# Editing a nanobody against a core-binding domain protein

The target is a core-binding (CB) domain-containing protein.

Target sequence: MGIRKRKLTESMKLIVACYSRDQWQQLLATADDSKDLESTWEEWRENVDMWIATLKSAGADITEVSIDVDDFIEYCRIHNLPNNAETRSEYVTRIIRESA

Starting nanobody, numbered sequentially along its chain: EVQLVESGGGLVQAGGSLGLSCSASGLLVIADSVGWYRQAPGKQREFVARITRDGSTEYADTVKGRFTISRDNAKNTVYLQMNSLKPEDTAVYYCSSLLRYSFRYWGQGTLVTVSS

This is the structural model for those sequences.
Amino acid sequence: MGIRKRKLTESMKLIVACYSRDQWQQLLATADDSKDLESTWEEWRENVDMWIATLKSAGADITEVSIDVDDFIEYCRIHNLPNNAETRSEYVTRIIRESA
Amino acid sequence: EVQLVESGGGLVQAGGSLGLSCSASGLLVIADSVGWYRQAPGKQREFVARITRDGSTEYADTVKGRFTISRDNAKNTVYLQMNSLKPEDTAVYYCSSLLRYSFRYWGQGTLVTVSS
Repeated sequence: MGIRKRKLTESMKLIVACYSRDQWQQLLATADDSKDLESTWEEWRENVDMWIATLKSAGADITEVSIDVDDFIEYCRIHNLPNNAETRSEYVTRIIRESA
Repeated sequence: EVQLVESGGGLVQAGGSLGLSCSASGLLVIADSVGWYRQAPGKQREFVARITRDGSTEYADTVKGRFTISRDNAKNTVYLQMNSLKPEDTAVYYCSSLLRYSFRYWGQGTLVTVSS
């Protein structure tokens, strides 16, 4: 019987950006990495749900954050950041920290 | 098992060198990018370097020319070679994996101490 450490690292808590259909279409129209994104909301929703299930099975604690793409675009503009996956990851982390 | 494991931290004299490594297992092997961040006491965690799946690299201005990030795909390992180390490079260095859909995974960190 293995004894797990009580302290879980920050690595076991994950945050995922979530989009409505309209928000996904707006992201596709504006993102610098749009060619790497699913071309339909339905494809994205299905894929991200599979990823969420897989990560939860691996022990992740996942928080979903609904994104307003207009707000995200403004964040990118203000901070002089590209509209890409790295910035989206930073953005959702900021939202969770600020809502605490 | 899903893990990012950092190694290579330690104590080094100013002007010296250290190599850090970050081994990924499980779902973290298929990351969109892997990078290094650092956090000195009382400061916010800051970006150091990253390498994307296509091999592109990016560095913070404070480390350009001194640090080199590289990847060994066969070993699922990302390396950070740190040369010309300065006392201000003292920090806990974290490996971080950016997964699909902007999921970000963090290692536990490895301490680098640069003495003057």

Nothing here was tested at the bench, so every structure and every effect on binding is a model's prediction.

## Step 1: Tyr105Phe

Q: Is predicted binding gained or reduced with Tyr105Phe?

A: Gained. In the binder's third hypervariable loop, CDR3, Tyr105 lies against the target's Ser11 and Leu14. Phenylalanine keeps the ring, drops the hydroxyl and meets Met12 and Leu14 instead. Both are nonpolar, which probably suits the plainer ring. The edit enters the working design.

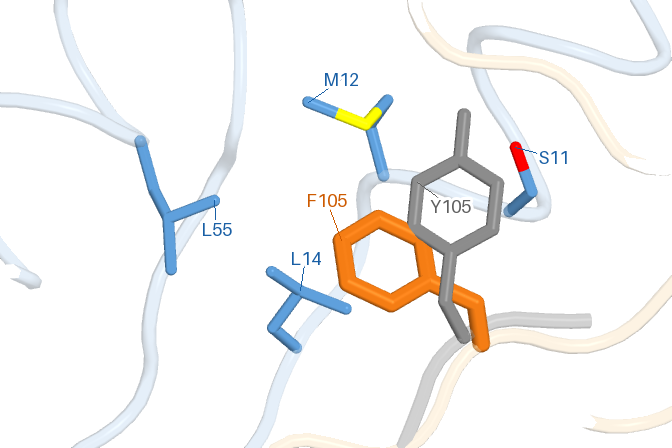
Tyr105Phe beside target Ser11, Met12, Leu14 and Leu55, with the old side chain gray, the new one orange and the target's residues blue. Only one of the repeated predictions is pictured each time, with dashes for its possible hydrogen bonds; some don't hold up in repeat predictions, and the text doesn't count them.

## Step 2: Phe103Tyr

Q: May I ask whether Phe103Tyr is bad news for predicted binding?

A: Yes, very bad news. Phe103, in CDR3, sits among the target's Leu14, Val16, Leu55 and Ile62, and with tyrosine the model cannot place the binder reliably. A hydroxyl needs water or a hydrogen-bond partner, and these oily side chains likely offer neither a partner nor room. The working design keeps Phe103.

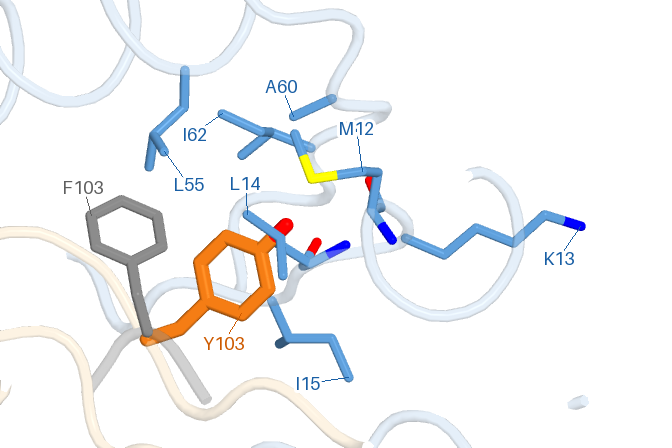
Phe103Tyr laid onto the earlier design's pose, near target Leu14, Ile15, Leu55 and Ile62.

## Step 3: Leu98His

Q: Is Leu98His expected to make this nanobody a better binder?

A: No, a far worse one. Leu98, early in CDR3, rests against Ala85 and Glu86 on a target helix. The histidine variant has no trustworthy docked arrangement, so its contacts cannot be read. A flat, polar ring may be a poor substitute for leucine's branched hydrocarbon. Leu98 stays.

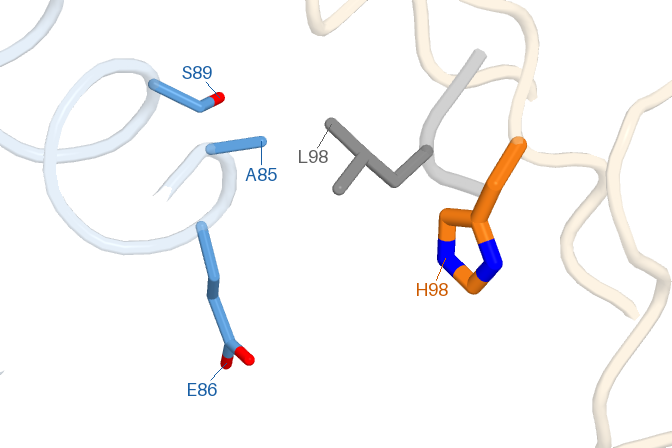
Leu98His with target Ala85, Glu86 and Ser89.

## Step 4: Arg104Gln

Q: Would Arg104Gln be considered an affinity-maturing change in the model?

A: No, it sharply erodes predicted affinity. Arg104, in CDR3, forms a salt bridge with the target's Glu86 and a hydrogen bond to its Ser89. Glutamine can still hydrogen-bond, but it is shorter and uncharged, and the modelled complex becomes uncertain. The charge pairing probably matters, and Arg104 is retained.

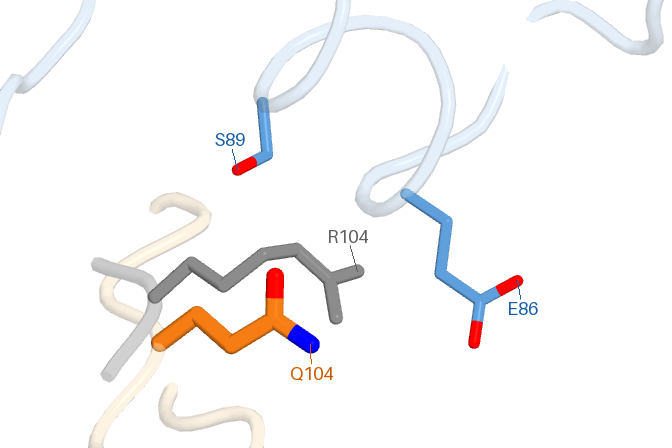
Arg104Gln with target Glu86 and Ser89.

## Step 5: Leu98Glu

Q: With Leu98Glu, is computed binding gained or reduced?

A: Greatly reduced. Where Leu98 meets the target's Ala85 and Glu86, glutamate yields no dependable complex. An acid beside Glu86 could be repelled, but histidine also fares badly, so the shared cause may be the loss of a nonpolar side chain. The working design is unchanged.

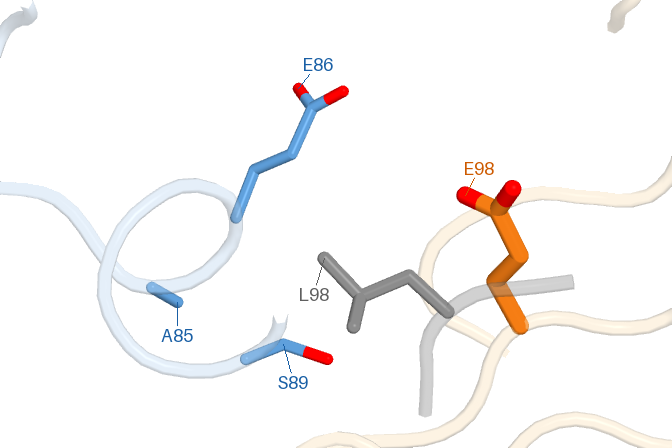
Leu98Glu beside target Ala85, Glu86 and Ser89.

## Step 6: Tyr101Arg

Q: If you don't mind my asking, is Tyr101Arg bad news for modelled binding?

A: No, it's good news. Tyr101, in CDR3, hydrogen-bonds to the target's Glu38 and lies against Trp44, Asn47, Val48 and Trp51. Arginine instead hydrogen-bonds to the backbone of target Asp36 and touches Asp36 and Ala85. A long, positive side chain plausibly suits this acidic neighbourhood.

The whole binder also shifts. Its framework Tyr37 now meets target Glu90, while its Gln44 and the backbone of its Arg45 hydrogen-bond to target Arg94. In exchange, binder Ile30 leaves target Trp51, binder Arg100 loses its salt bridge to Glu38, and binder Ser102 loses a hydrogen bond with target Ser89. The gain may therefore owe as much to the new seating as to the arginine's own contacts. Arg101 joins the working design.

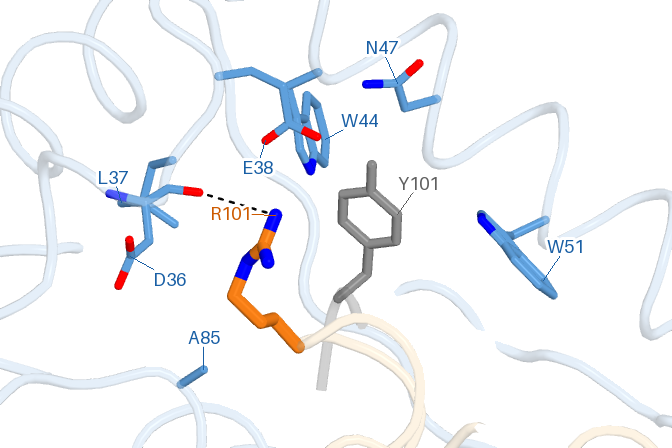
Tyr101Arg among target Asp36, Glu38, Trp44, Asn47, Trp51 and Ala85.

## Step 7: Arg101Gly

Q: Does Arg101Gly make a better binder in the prediction?

A: No, a much worse one, with no clear way of docking. Glycine has no side chain to reach the target's Asp36 and Ala85 as Arg101 does. It also allows more backbone freedom, which may unsettle CDR3. Arg101 remains.

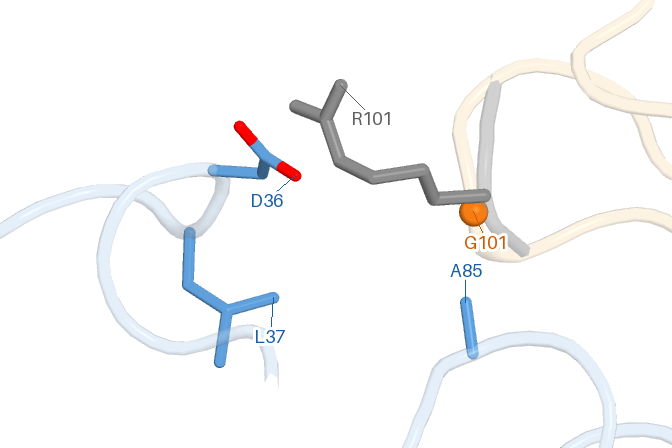
Arg101Gly with target Asp36, Leu37 and Ala85.

## Step 8: Ser102Phe

Q: Would Ser102Phe count as an affinity-maturing change, as computed?

A: Yes, it matures predicted affinity. Ser102, in CDR3, only grazes the target's Ile15, Val16 and Ser89. Phenylalanine reaches into a hydrophobic cluster of Trp24, Leu37, Trp44 and Val48, and covering that surface is the likely benefit. Next door, binder Arg101 gains a salt bridge with target Glu38, though binder Val2 loses touch with target Met12. Phe102 is carried forward.

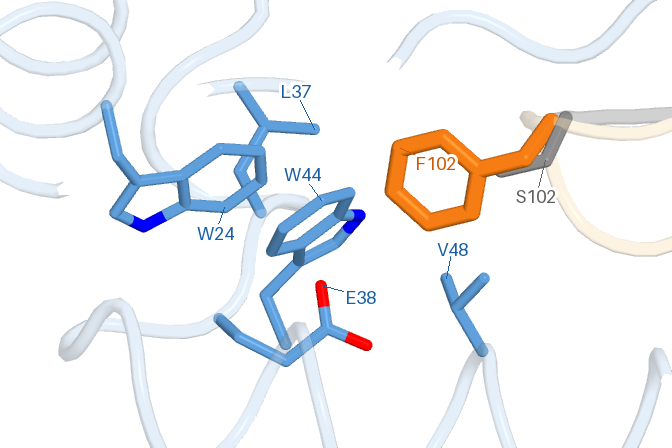
Ser102Phe with target Trp24, Leu37, Trp44 and Val48.

## Step 9: Arg101Asn

Q: Is binding predicted to be gained or reduced with Arg101Asn?

A: Reduced. Asparagine keeps the hydrogen bond to the backbone of target Asp36 and the contact with Ala85, but loses the salt bridge with Glu38 and the snug fit against Asp36. Farther off, binder Gln39 and Trp106 let go of target Arg97 and Thr93, respectively. The backbone hydrogen bond alone seems unable to replace arginine's reach and charge, so Arg101 stays.

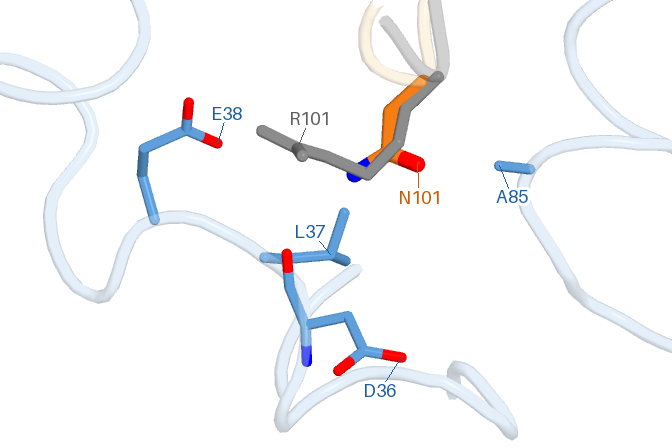
Arg101Asn near target Asp36, Glu38 and Ala85.

## Step 10: Phe103Gly

Q: Could you tell me whether Phe103Gly is bad news for computed binding?

A: Yes, seriously bad news. In the working design, Phe103 nestles between Leu14 and Val16 on a target strand and Val48, Trp51, Ile52 and Leu55 on a helix. Glycine leaves nothing to fill that space, and the model finds no convincing fit. The ring appears to be an anchor, and it is kept.

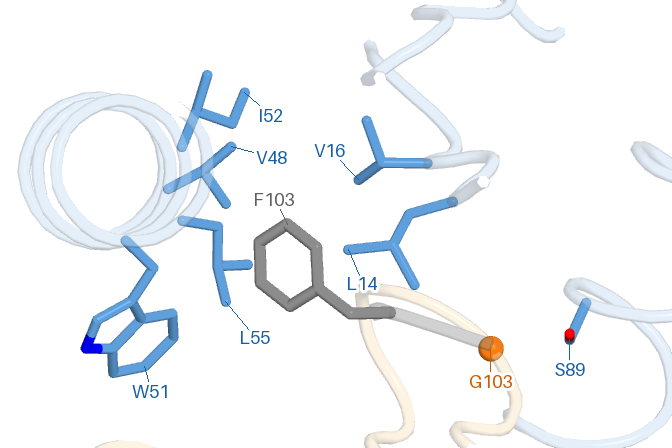
Phe103Gly among target Leu14, Val16, Val48, Trp51, Ile52 and Leu55.

## Step 11: Phe102Gly

Q: Does Phe102Gly make this a better binder, according to the model?

A: No, a far worse one. The ring that meets the target's Trp24, Leu37, Trp44 and Val48 is gone, and the binder's placement becomes unreliable. Earlier designs dock with only a serine here, so glycine's flexibility may add to the cost of the lost contacts. Phe102 stays.

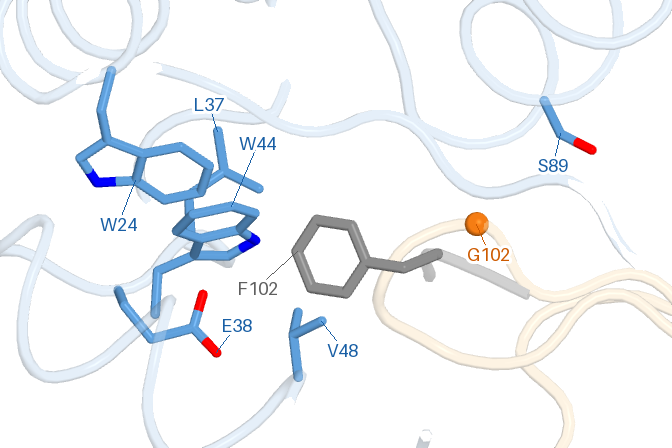
Phe102Gly with target Trp24, Leu37, Trp44 and Val48.

## Step 12: Phe103Ala

Q: Would Phe103Ala be expected to mature affinity?

A: No, it erodes predicted affinity badly. Alanine merely brushes target Leu14, Val16 and Leu55 in the pocket that phenylalanine fills. Binder Phe102 picks up target Val16 and Trp51, and binder Val2 regains Met12, but binder Gln39, Leu99 and Arg101 lose contacts. Being nonpolar is apparently insufficient without bulk. The working design retains Phe103.

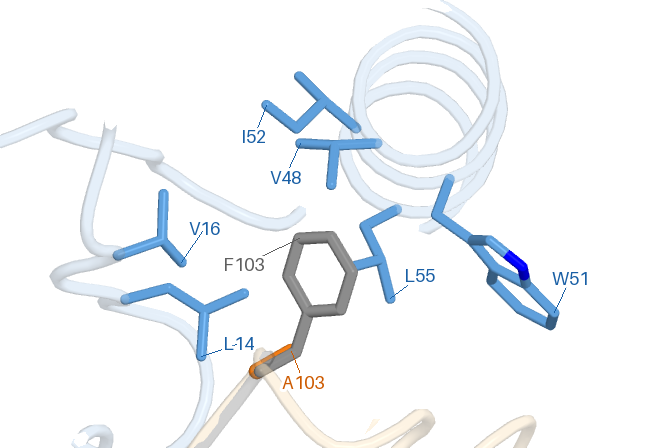
Phe103Ala beside target Leu14, Val16, Trp51 and Leu55.

## Step 13: Arg100Ile

Q: Is modelled binding gained or reduced with Arg100Ile?

A: Reduced. Either residue at this CDR3 position leans on the target's Trp51, so the local contacts do not explain the drop. Elsewhere, binder Val2, Phe103 and Arg104 gain contacts, while binder Leu99 leaves Trp51 and Arg101 loosens against target Asp36 and Ala85. Isoleucine, branched close to the backbone, may reshape the loop. Arg100 is kept.

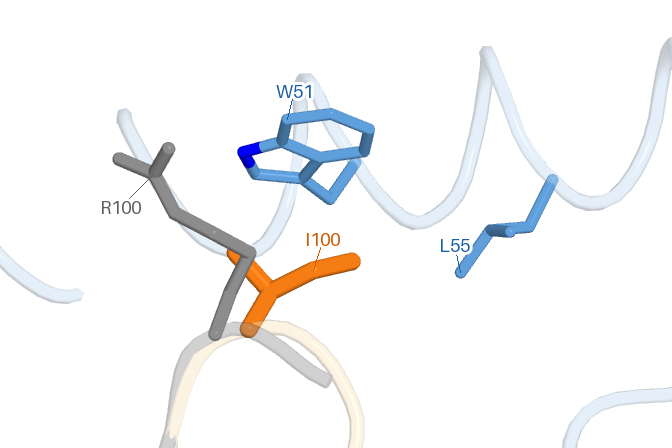
Arg100Ile with target Trp51 and Leu55.

## Step 14: Arg101Ser

Q: Might I ask whether Arg101Ser is bad news for predicted binding?

A: Yes, very bad news. Serine scarcely reaches the target's Ala85 and keeps neither the Asp36 hydrogen bond nor the Glu38 salt bridge. Binder Phe102 slips off target Trp24, and framework hydrogen bonds to target Arg94 and Arg97 disappear. Arg101 seems to help seat the whole binder, and it stays.

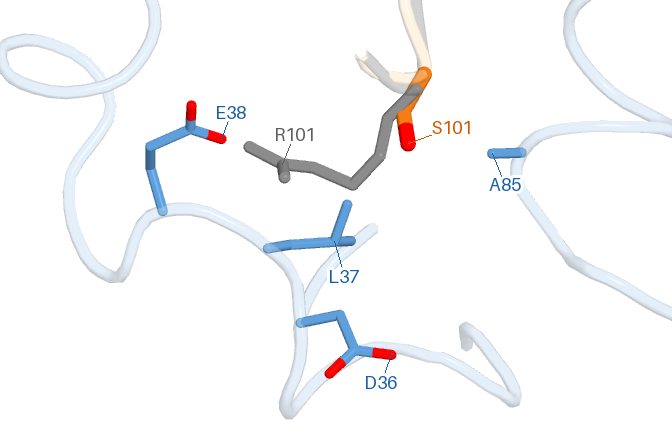
Arg101Ser near target Asp36, Glu38 and Ala85.

## Step 15: Leu98Glu

Q: With Arg101 and Phe102 now in place, does Leu98Glu make a better binder in the model?

A: No, again a far worse one. Leu98 still rests on the target's Ala85 and Glu86, and glutamate again leaves the docking unresolved. The preference for leucine survives the binder's shift, probably because its target neighbours are the same. Leu98 remains.

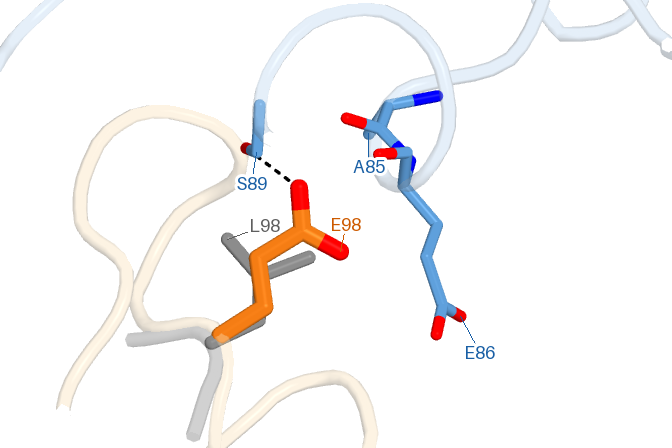
Leu98Glu with target Ala85, Glu86 and Ser89.

## Step 16: Phe103Asn

Q: Would the model consider Phe103Asn an affinity-maturing change?

A: No, predicted affinity falls steeply, and no credible complex emerges. Asparagine offers a small polar amide to the pocket lined by target Leu14, Val16, Val48, Trp51, Ile52 and Leu55. Together with tyrosine, glycine and alanine, it suggests that the position needs both bulk and a fully nonpolar surface. Phe103 stays.

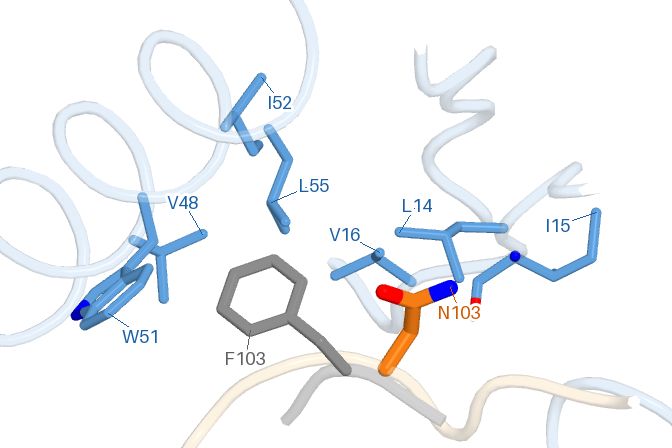
Phe103Asn laid onto the earlier design's pose, among target Leu14, Val16, Val48, Trp51, Ile52 and Leu55.

## What this target wants from a binder

The best design overall carries Tyr105Phe, Tyr101Arg and Ser102Phe. It is predicted to bind far better than the starting nanobody, with a confidently modelled interface.

Final sequence: EVQLVESGGGLVQAGGSLGLSCSASGLLVIADSVGWYRQAPGKQREFVARITRDGSTEYADTVKGRFTISRDNAKNTVYLQMNSLKPEDTAVYYCSSLLRRFFRFWGQGTLVTVSS

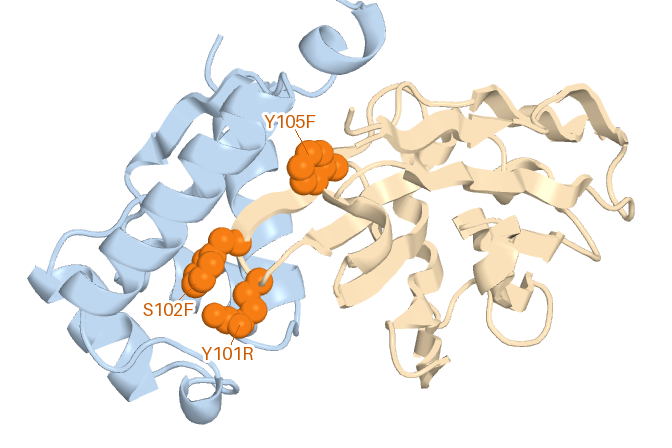
The whole final complex, with the target pale blue, the binder pale orange and the side chains that differ from the start as orange spheres.

The predictions favor an interface carried by CDR3, with phenylalanines on the target's hydrophobic surfaces. Binder Phe102 fits the cluster around Trp24 and Trp44, Phe103 fills the pocket between the Leu14 strand and the Trp51 helix, and Phe105 covers Met12, Leu14 and Leu55.

Around these, they favor arginines facing the target's acids: binder Arg101 at Asp36 and Glu38, and Arg104 at Glu86. Binder Leu98 is preferred against Ala85 and Glu86, and Arg100 over isoleucine against Trp51. The binder's framework also meets the target helix from Glu90 to Arg97, although no edit tests those residues directly.

The predictions argue against a hydroxyl on the ring at binder position 103 or 105, a small side chain at 102 or 103, a polar or acidic one at 98, and a shorter, uncharged replacement for the arginine at 101 or 104.